Mutations in a minibinder designed against a Toprim domain-containing protein

The target is a Toprim domain-containing protein from Candidatus Woesearchaeota archaeon.

Target sequence: MNQEEKEVVKEVYEAIDKLKDLPVIVEGKKDKKALEAIGFKKVITLNKALYKVCEEISDKKVMILTDLDKEGKQIYGRLKKDLNKRGVLVDDKLRNLLFRTSLRQIEGLTHYLDKLDEL

Starting binder sequence: SLEEDEDELFELLEEGEDIMGPKMTSIRRQALLPEDPAADFKKIKKSLKKLKKSASAKDKKLIDRMIKVLERMIKEAEAEEAEEGGESGSQ

The predicted pose of the binder on its target:
């Protein structure tokens, strides 16, 4: 692991510690399980149409951690657009950090971080 | 109702994703992004019919349940579009 990758991972841990009380939207149950395992308090899955998920959010600020592939970016963009229309702020700090890693499937976050702790 | 049918559809899609893997994940993700309900439900139905062609007999049965729910959803969405400008929908 090079120095830049070690620094990004350190920033990811710091971001998680600061942001885990903020609600986070993920695609599915496996993603939710991964985030709960590392301490996220309110994890919302996309288990219904996106407009319904957005209508049910009463929080003023949330995170979006859909998968970091093409379709996940499309879901993110639609969610962010709809949430912004409703006056809900989207915090992108953790998501932007994760793009600087090799992680692309959110369900793998906990394993990815555990493996790097061992190294 | 359309809301109840959407709930049923997402339950079936989650079950299908557990059993059939990434191709069902792609269809579930497609179901998250409808812009024009009736037209987009028809596209999802078409995607399910394509997946069904290569599915096992057991998996075909699950896919058929999804298609039946989508057919109800398409009818409900088309009925709502035809009633626009009229009375509010029934509960």
């Amino acid at each position: 692991m090079n120095q830049e990758e070690k620094e990004v991972v350190k920033e990811v841990y710091e971001a998680i510690d600061k942001l885990k009380d903020l609600p986070v939207i993920v695609e599915g149950k496996k993603d939710k399980k991964a985030l709960e395992a590392i301490g996220f308090k309110k994890v919302i899955t996309l288990n219904k149409a996106l407009y319904k998920v957005c209508e049910e959010i009463s929080d003023k600020k949330v995170m979006i951690l859909t998968d970091l592939d093409k379709e996940g970016k499309q879901i993110y963009g639609r969610l962010k657009k709809d949430l912004n229309k409703r006056g809900v702020l989207v915090d992108d700090k953790l998501r932007n950090l994760l793009f600087r890693t090799s992680l692309r499937q959110i369900e793998g976050l906990t394993h990815y971080l555990d493996k790097l702790d061992e190294l | 109702s359309l809301e109840e049918d959407e709930d049923e559809l997402f339950e079936l899609l989650e079950e299908g994703e557990d059993i059939m893997g990434p191709k069902m994940t792609s269809i579930r993700r497609q179901a998250l992004l409808p812009e024009d309900p009736a037209a987009d439900f028809k596209k999802i139905k078409k995607s399910l019919k394509k997946l069904k062609k290569s599915a096992s007999a057991k998996d075909k049965k699950l896919i058929d349940r999804m298609i039946k729910v989508l057919e109800r959803m398409i009818k409900e969405a088309e009925a709502e579009e035809a009633e626009e400008g009229g009375e509010s929908g029934s509960q």

All structures and outcomes described here are predictions from a structural model and have not been verified by experiment.

1. With P34V, predicted affinity increases over the starting binder. This loop proline only grazes target R78, and the valine lies just as lightly against target A49 and Y51. Larger changes appear in helix 1, where binder E6 and E14 gain hydrogen bonds to the backbone of target A49 and K29, respectively, while binder E3 leaves target K52. Removing the rigid proline may let the binder settle differently. This candidate becomes the working design.

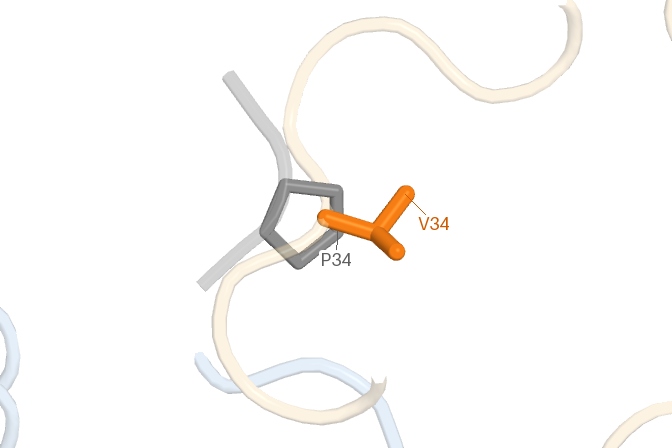
P34V, in the close-up colours of gray for the old side chain, orange for the new and blue for target residues, none of which is near enough to draw here. Here and below, any dashes link polar atoms that lie close in one sampled model; a bond that most other predictions lack is treated as absent in the text.

2. The candidate carrying E6K and R29K ranks far worse. In helix 1, binder E6 forms a salt bridge with target K52, whereas lysine, sharing that residue's charge, finds no steady contact. In helix 2, binder R29 pairs with the acidic target residues E27, D67, D69 and E71; lysine keeps only E27 and D67, perhaps because it lacks arginine's broad guanidinium group. Either loss could be responsible.

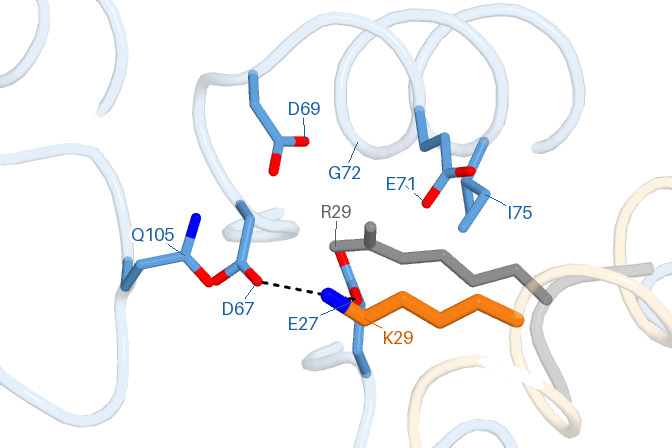
R29K with nearby target residues, including E27, D67, D69 and E71.

3. Together, L33Y, E35D and G89E underperform in silico. Binder L33, in helix 2, rests against target Q74 and R78, while tyrosine trades Q74 for L50. The shorter aspartate at loop position 35 keeps the salt bridge to target R78 but loses the packing, and position 89 has no steady contact either way. Binder R28 also loses its hydrogen bonds to the target backbone. No single cause can be assigned.

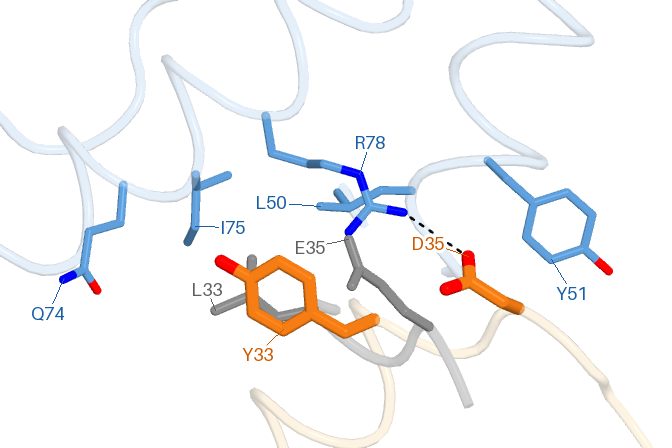
L33Y and E35D with target L50, Y51, Q74, I75 and R78.

4. A31M with L32E leaves the ranking about the same. Methionine loses the faint touch of binder A31 on target A49. Glutamate at 32 still lies against target L50, but gives up leucine's packing on target L46 and the backbone hydrogen bond to L50. New salt bridges from binder E3 and D7 to target K52 may offset these losses. Neither mutation is retained.

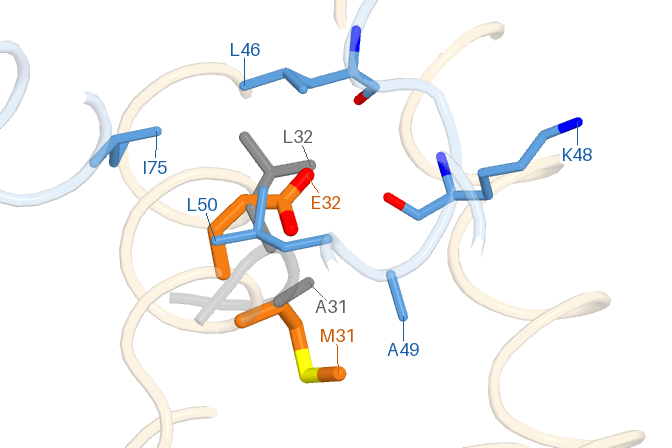
L32E and A31M with target L46, K48, A49, L50 and I75.

5. The predicted effect of E6D and E35D is neutral. Both aspartates preserve their salt bridges, position 6 with target K52 and position 35 with target R78, although some packing disappears, as does the hydrogen bond to target A49. Shortening these acids seems tolerable when the charge pairs survive, but offers no reason to change the working design.

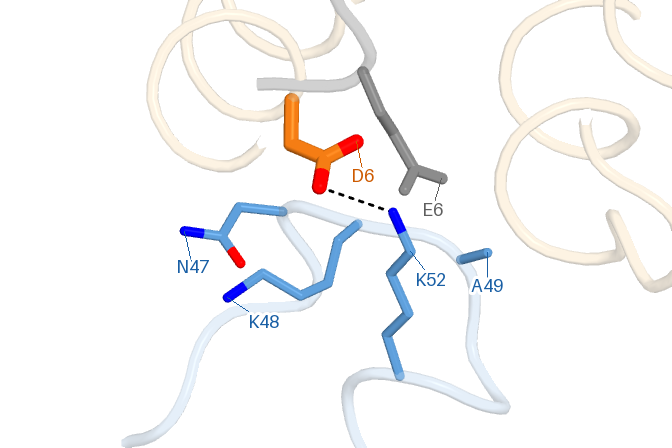
E6D with target N47, K48, A49 and K52.

6. A57K makes no appreciable difference to predicted affinity. The position lies in binder helix 4, where neither alanine nor lysine has a steady contact with the target, so the added charge has no evident partner. Alanine stays.

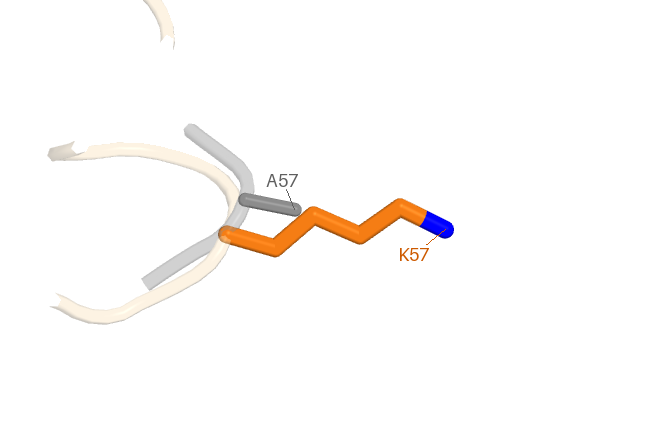
A57K, with no target residue near enough to draw.

7. Combining F10I and V34A gives a candidate that ranks level with the working design. Isoleucine preserves the packing of binder F10 against target N47 and K48 and adds A49, suggesting that an aromatic ring is not essential. Alanine at 34, like valine, only brushes the target. Binder D7 replaces E6 as the salt-bridge partner of target K52. The pair is set aside.

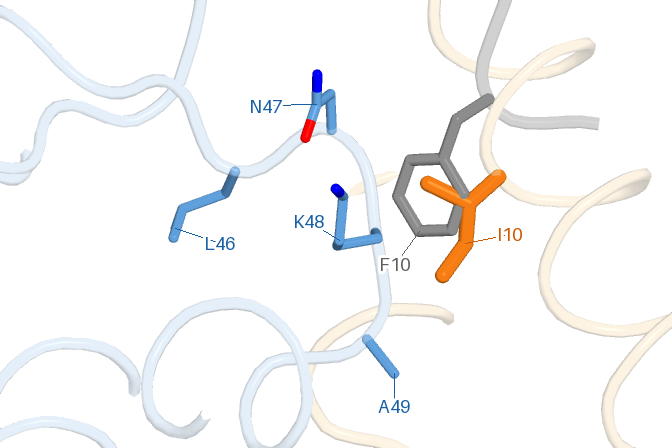
F10I with target L46, N47, K48 and A49.

8. For E6Q and L33I, predicted binding is essentially unchanged, and neither is kept. Neutral glutamine loses the hold of binder E6 on target K48 and K52, but binder D7 pairs with K52 and may compensate. Isoleucine at 33 keeps target Q74 and exchanges R78 for I75, a reasonable neighbour for a hydrophobic side chain.

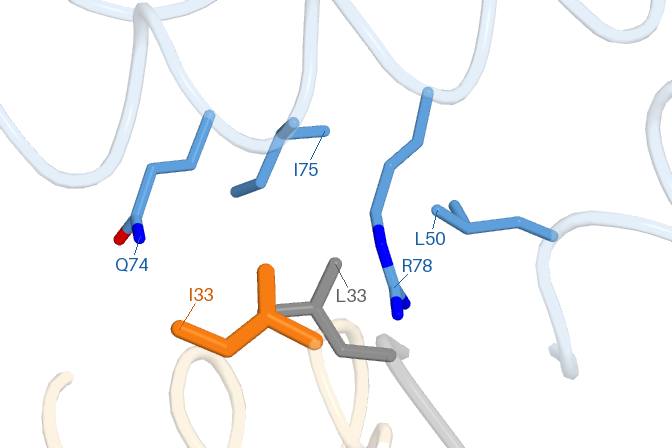
L33I with target L50, Q74, I75 and R78.

9. F10L and R29H are predicted to diminish binding sharply. Leucine at 10 retains target K48 but loses N47. Histidine at 29 hydrogen-bonds to target E27 and E71, yet is shorter than arginine and mostly uncharged, and the salt bridges to the acidic cluster vanish. That loss is a plausible cause in this working design, though the leucine may contribute.

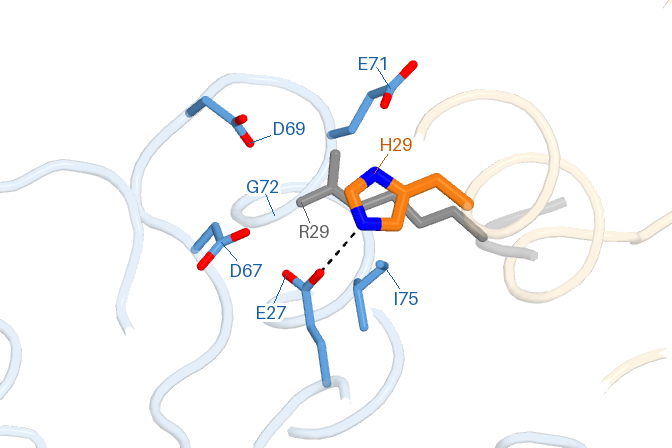
R29H with nearby target residues, including E27, D67, D69 and E71.

10. The candidate with D7L and I44V outperforms the working design in silico and replaces it. Binder D7 hardly reaches target K48, whereas leucine lies against target N47, extending the surface that binder F10 covers from the next helical turn. Binder L32 also gains target I75. Position 44, in helix 3, has no steady target contact, so the leucine is the likelier contributor, although it is not tested alone.

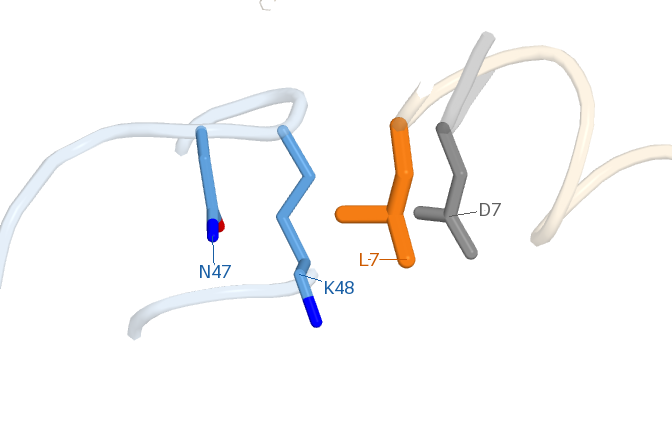
D7L with target N47 and K48.

11. R28K, L33F and E71D are predicted to boost binding, and all are carried forward. Phenylalanine at 33 keeps target I75 and R78 and exchanges Q74 for L50; its larger ring may cover this hydrophobic patch better. Lysine at 28 gives up arginine's salt bridge and hydrogen bond to target E27, and binder R29 loses its bridges to target E27 and D67. Binder position 71 has no steady target contact. Better packing may outweigh the polar losses, but the credit cannot be divided.

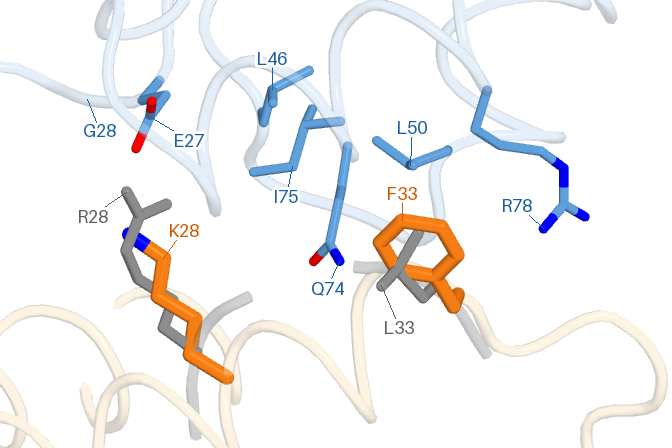
L33F and R28K with nearby target residues, including E27, L50, I75 and R78.

12. With S26N and V34L, predicted affinity decreases markedly. Position 26, in helix 2, has no steady target contact before or after, and leucine at 34 skims target A49 and Y51 just as valine does. Binder E35 loses its packing on target R78, while binder R29 regains salt bridges to the acidic cluster. The contacts do not explain so large a decline.

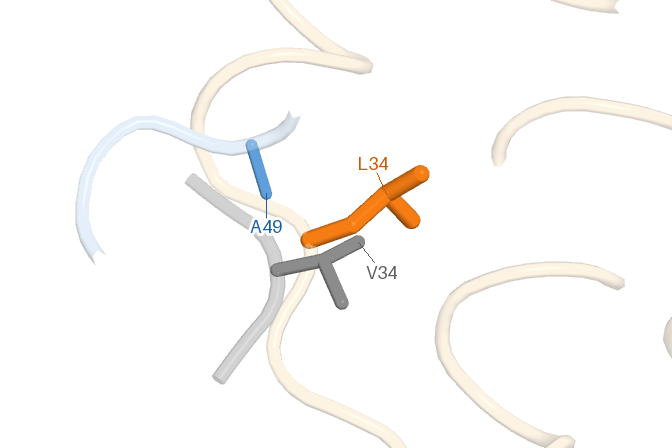
V34L with target A49.

13. On its own, E14K ranks worse. Binder E14, in helix 1, lies against target K29 and hydrogen-bonds to its backbone. Lysine makes no steady contact, and the salt bridge between binder D18 and target K30 also disappears. A positive side chain probably suits these target lysines poorly, and it cannot accept a hydrogen bond as glutamate does.

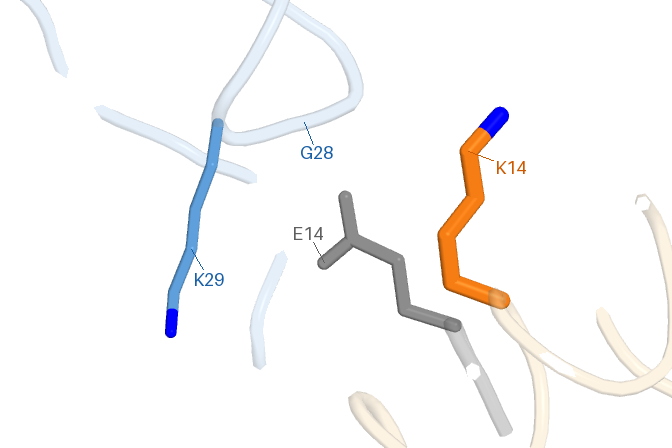
E14K with target G28 and K29.

14. The predicted effect of L7D, E11S and S47G is strongly negative. Aspartate at 7 replaces packing on target N47 with a hydrogen bond, and serine at 11 reduces a salt bridge with target K29 to a hydrogen bond. Binder position 47 has no steady target contact, but glycine could destabilise helix 3. Each change might carry part of the cost.

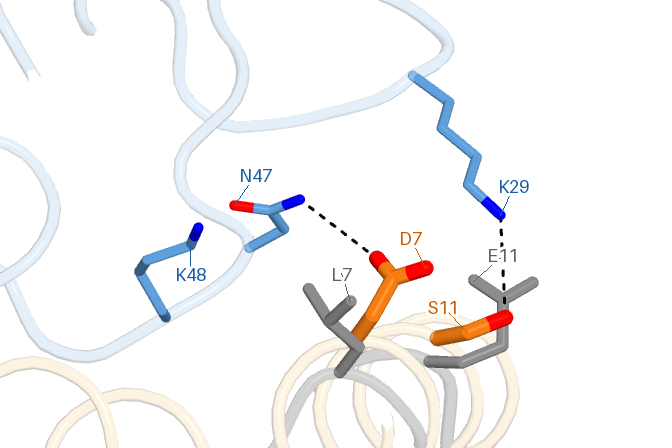
L7D and E11S with target K29, N47 and K48.

15. A candidate bearing E3G, E14A and S26H underperforms in silico. Glycine removes the like-charge approach of binder E3 to target E56, and histidine at 26 finds no steady partner. Alanine at 14 loses both the packing and the hydrogen bond to target K29. Given the result for E14K, this loss is a likely contributor.

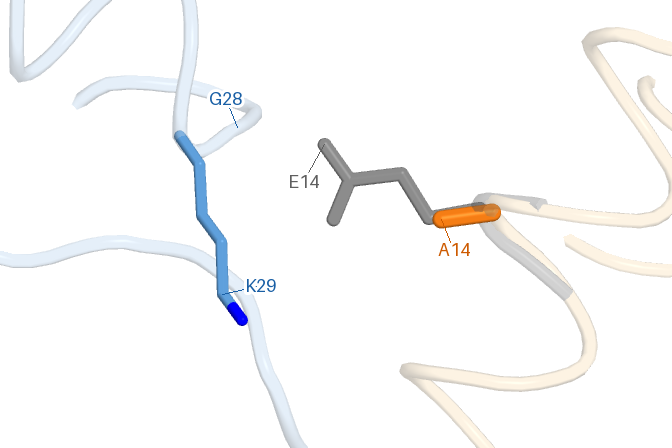
E14A with target G28 and K29.

16. E14D paired with E35I ranks much worse. Aspartate keeps the charge at 14 but loses target K29, apparently for lack of reach. Isoleucine at 35 cannot form the salt bridge to target R78 and only grazes it and Y51. Binder L7 and D18 also lose target N47 and K30, respectively, so contacts weaken on both helix 1 and the loop.

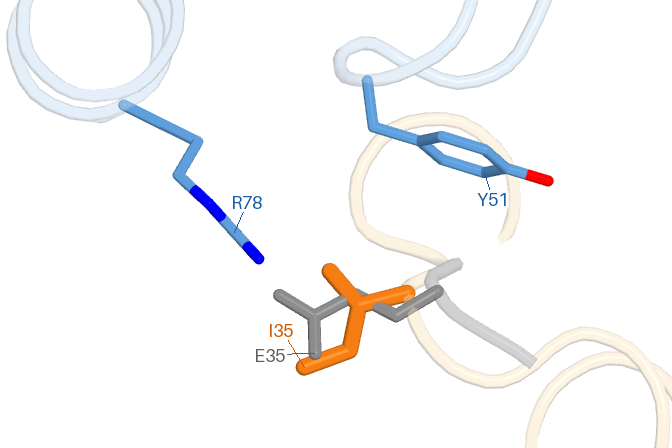
E35I with target Y51 and R78.

17. Predicted affinity decreases steeply with F10R and L32D. Binder F10 normally lies against target N47 and K48, and binder L32 against target L46 and L50. The model cannot place this candidate reliably, so its contacts are unknown. Charging both hydrophobic positions may be too costly, although glutamate at 32 is tolerated in candidate 4.

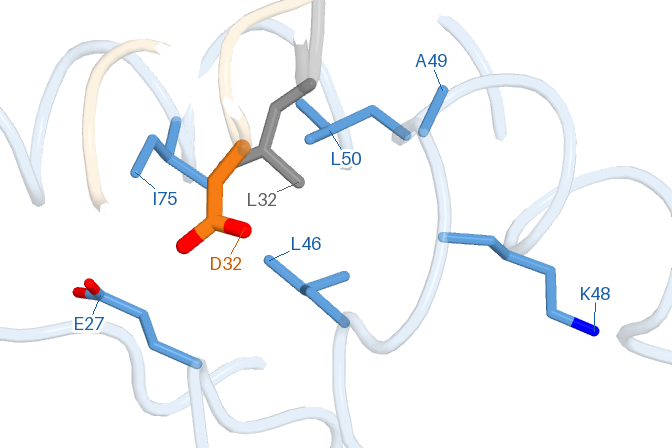
L32D with nearby target residues, including L46, A49, L50 and I75.

18. S26A, R29V and E35I leave predicted affinity roughly where it is and are not adopted. In this working design, binder R29 only hydrogen-bonds to target Q74, which may explain why valine, resting on target E71, can replace it. Position 26 still has no steady contact. Isoleucine at 35 again loses the bridge to target R78, which points toward E14D as the greater liability in candidate 16, though new packing by binder T25 and L32 may compensate here.

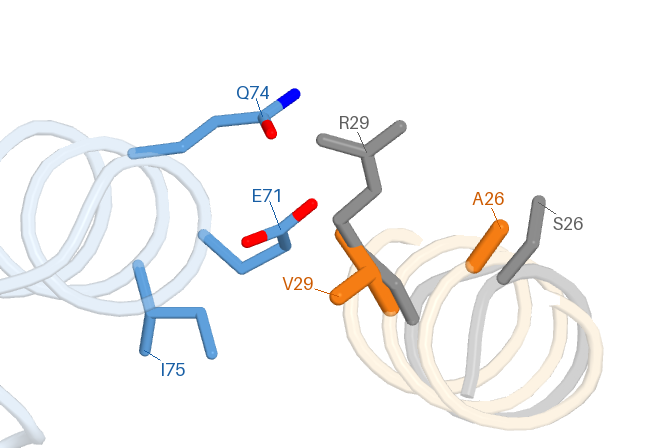
R29V and S26A with target E71, Q74 and I75.

19. E6R, F10V and S26M together rank far worse. No dependable binding arrangement emerges, so any explanation rests on the old contacts. Arginine would put a positive charge where binder E6 meets target K48 and K52, and valine may be too small to replace binder F10 against target N47 and K48. Serine 26 has no steady contact to lose.

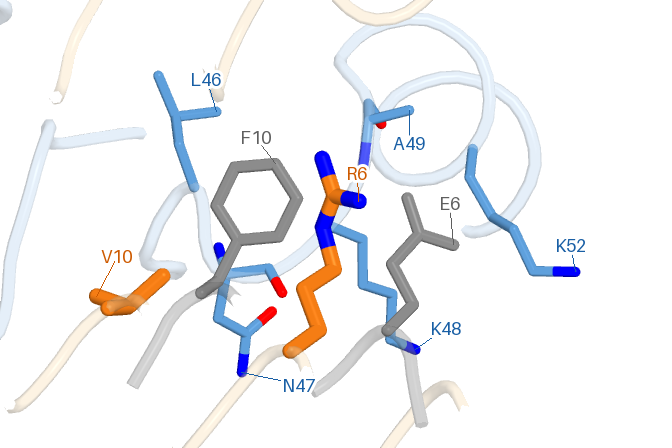
E6R and F10V with target L46, N47, K48, A49 and K52.

The best design is candidate 11, which carries D7L, R28K, L33F, P34V, I44V and E71D. It ranks far better than the starting binder, and its interface is predicted with confidence.

Final binder sequence: SLEEDELELFELLEEGEDIMGPKMTSIKRQALFVEDPAADFKKVKKSLKKLKKSASAKDKKLIDRMIKVLDRMIKEAEAEEAEEGGESGSQ

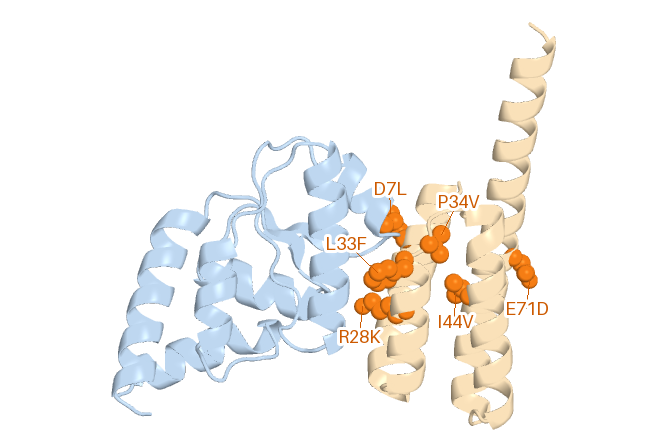
The final complex, with the target in pale blue, the binder in pale orange and side chains that differ from the start as orange spheres.

The predictions favor a hydrophobic centre flanked by acids. Binder L32 and F33 cover target L46, L50, I75 and R78, while binder L7 and F10 lie along target N47 and K48. Isoleucine appears acceptable at 10 and, in an earlier working design, at 33. Valine is preferred to proline at loop position 34.

Around this centre, binder E6, E11, D18 and E35 pair with target K52, K29, K30 and R78, respectively. Glutamate at 14, reaching the backbone of target K29, is the best-supported preference, since every replacement appears in a candidate that ranks worse. Positions 6 and 35 are more forgiving. Arginine at 29 seems valuable while it engages the target's acidic cluster, but replaceable once those salt bridges are gone.

The predictions argue against a positive or shortened side chain at binder position 14 and, less certainly because other mutations accompany them, against a positive charge at 6, tyrosine at 33, a return to aspartate at 7, and charges at 10 and 32 together.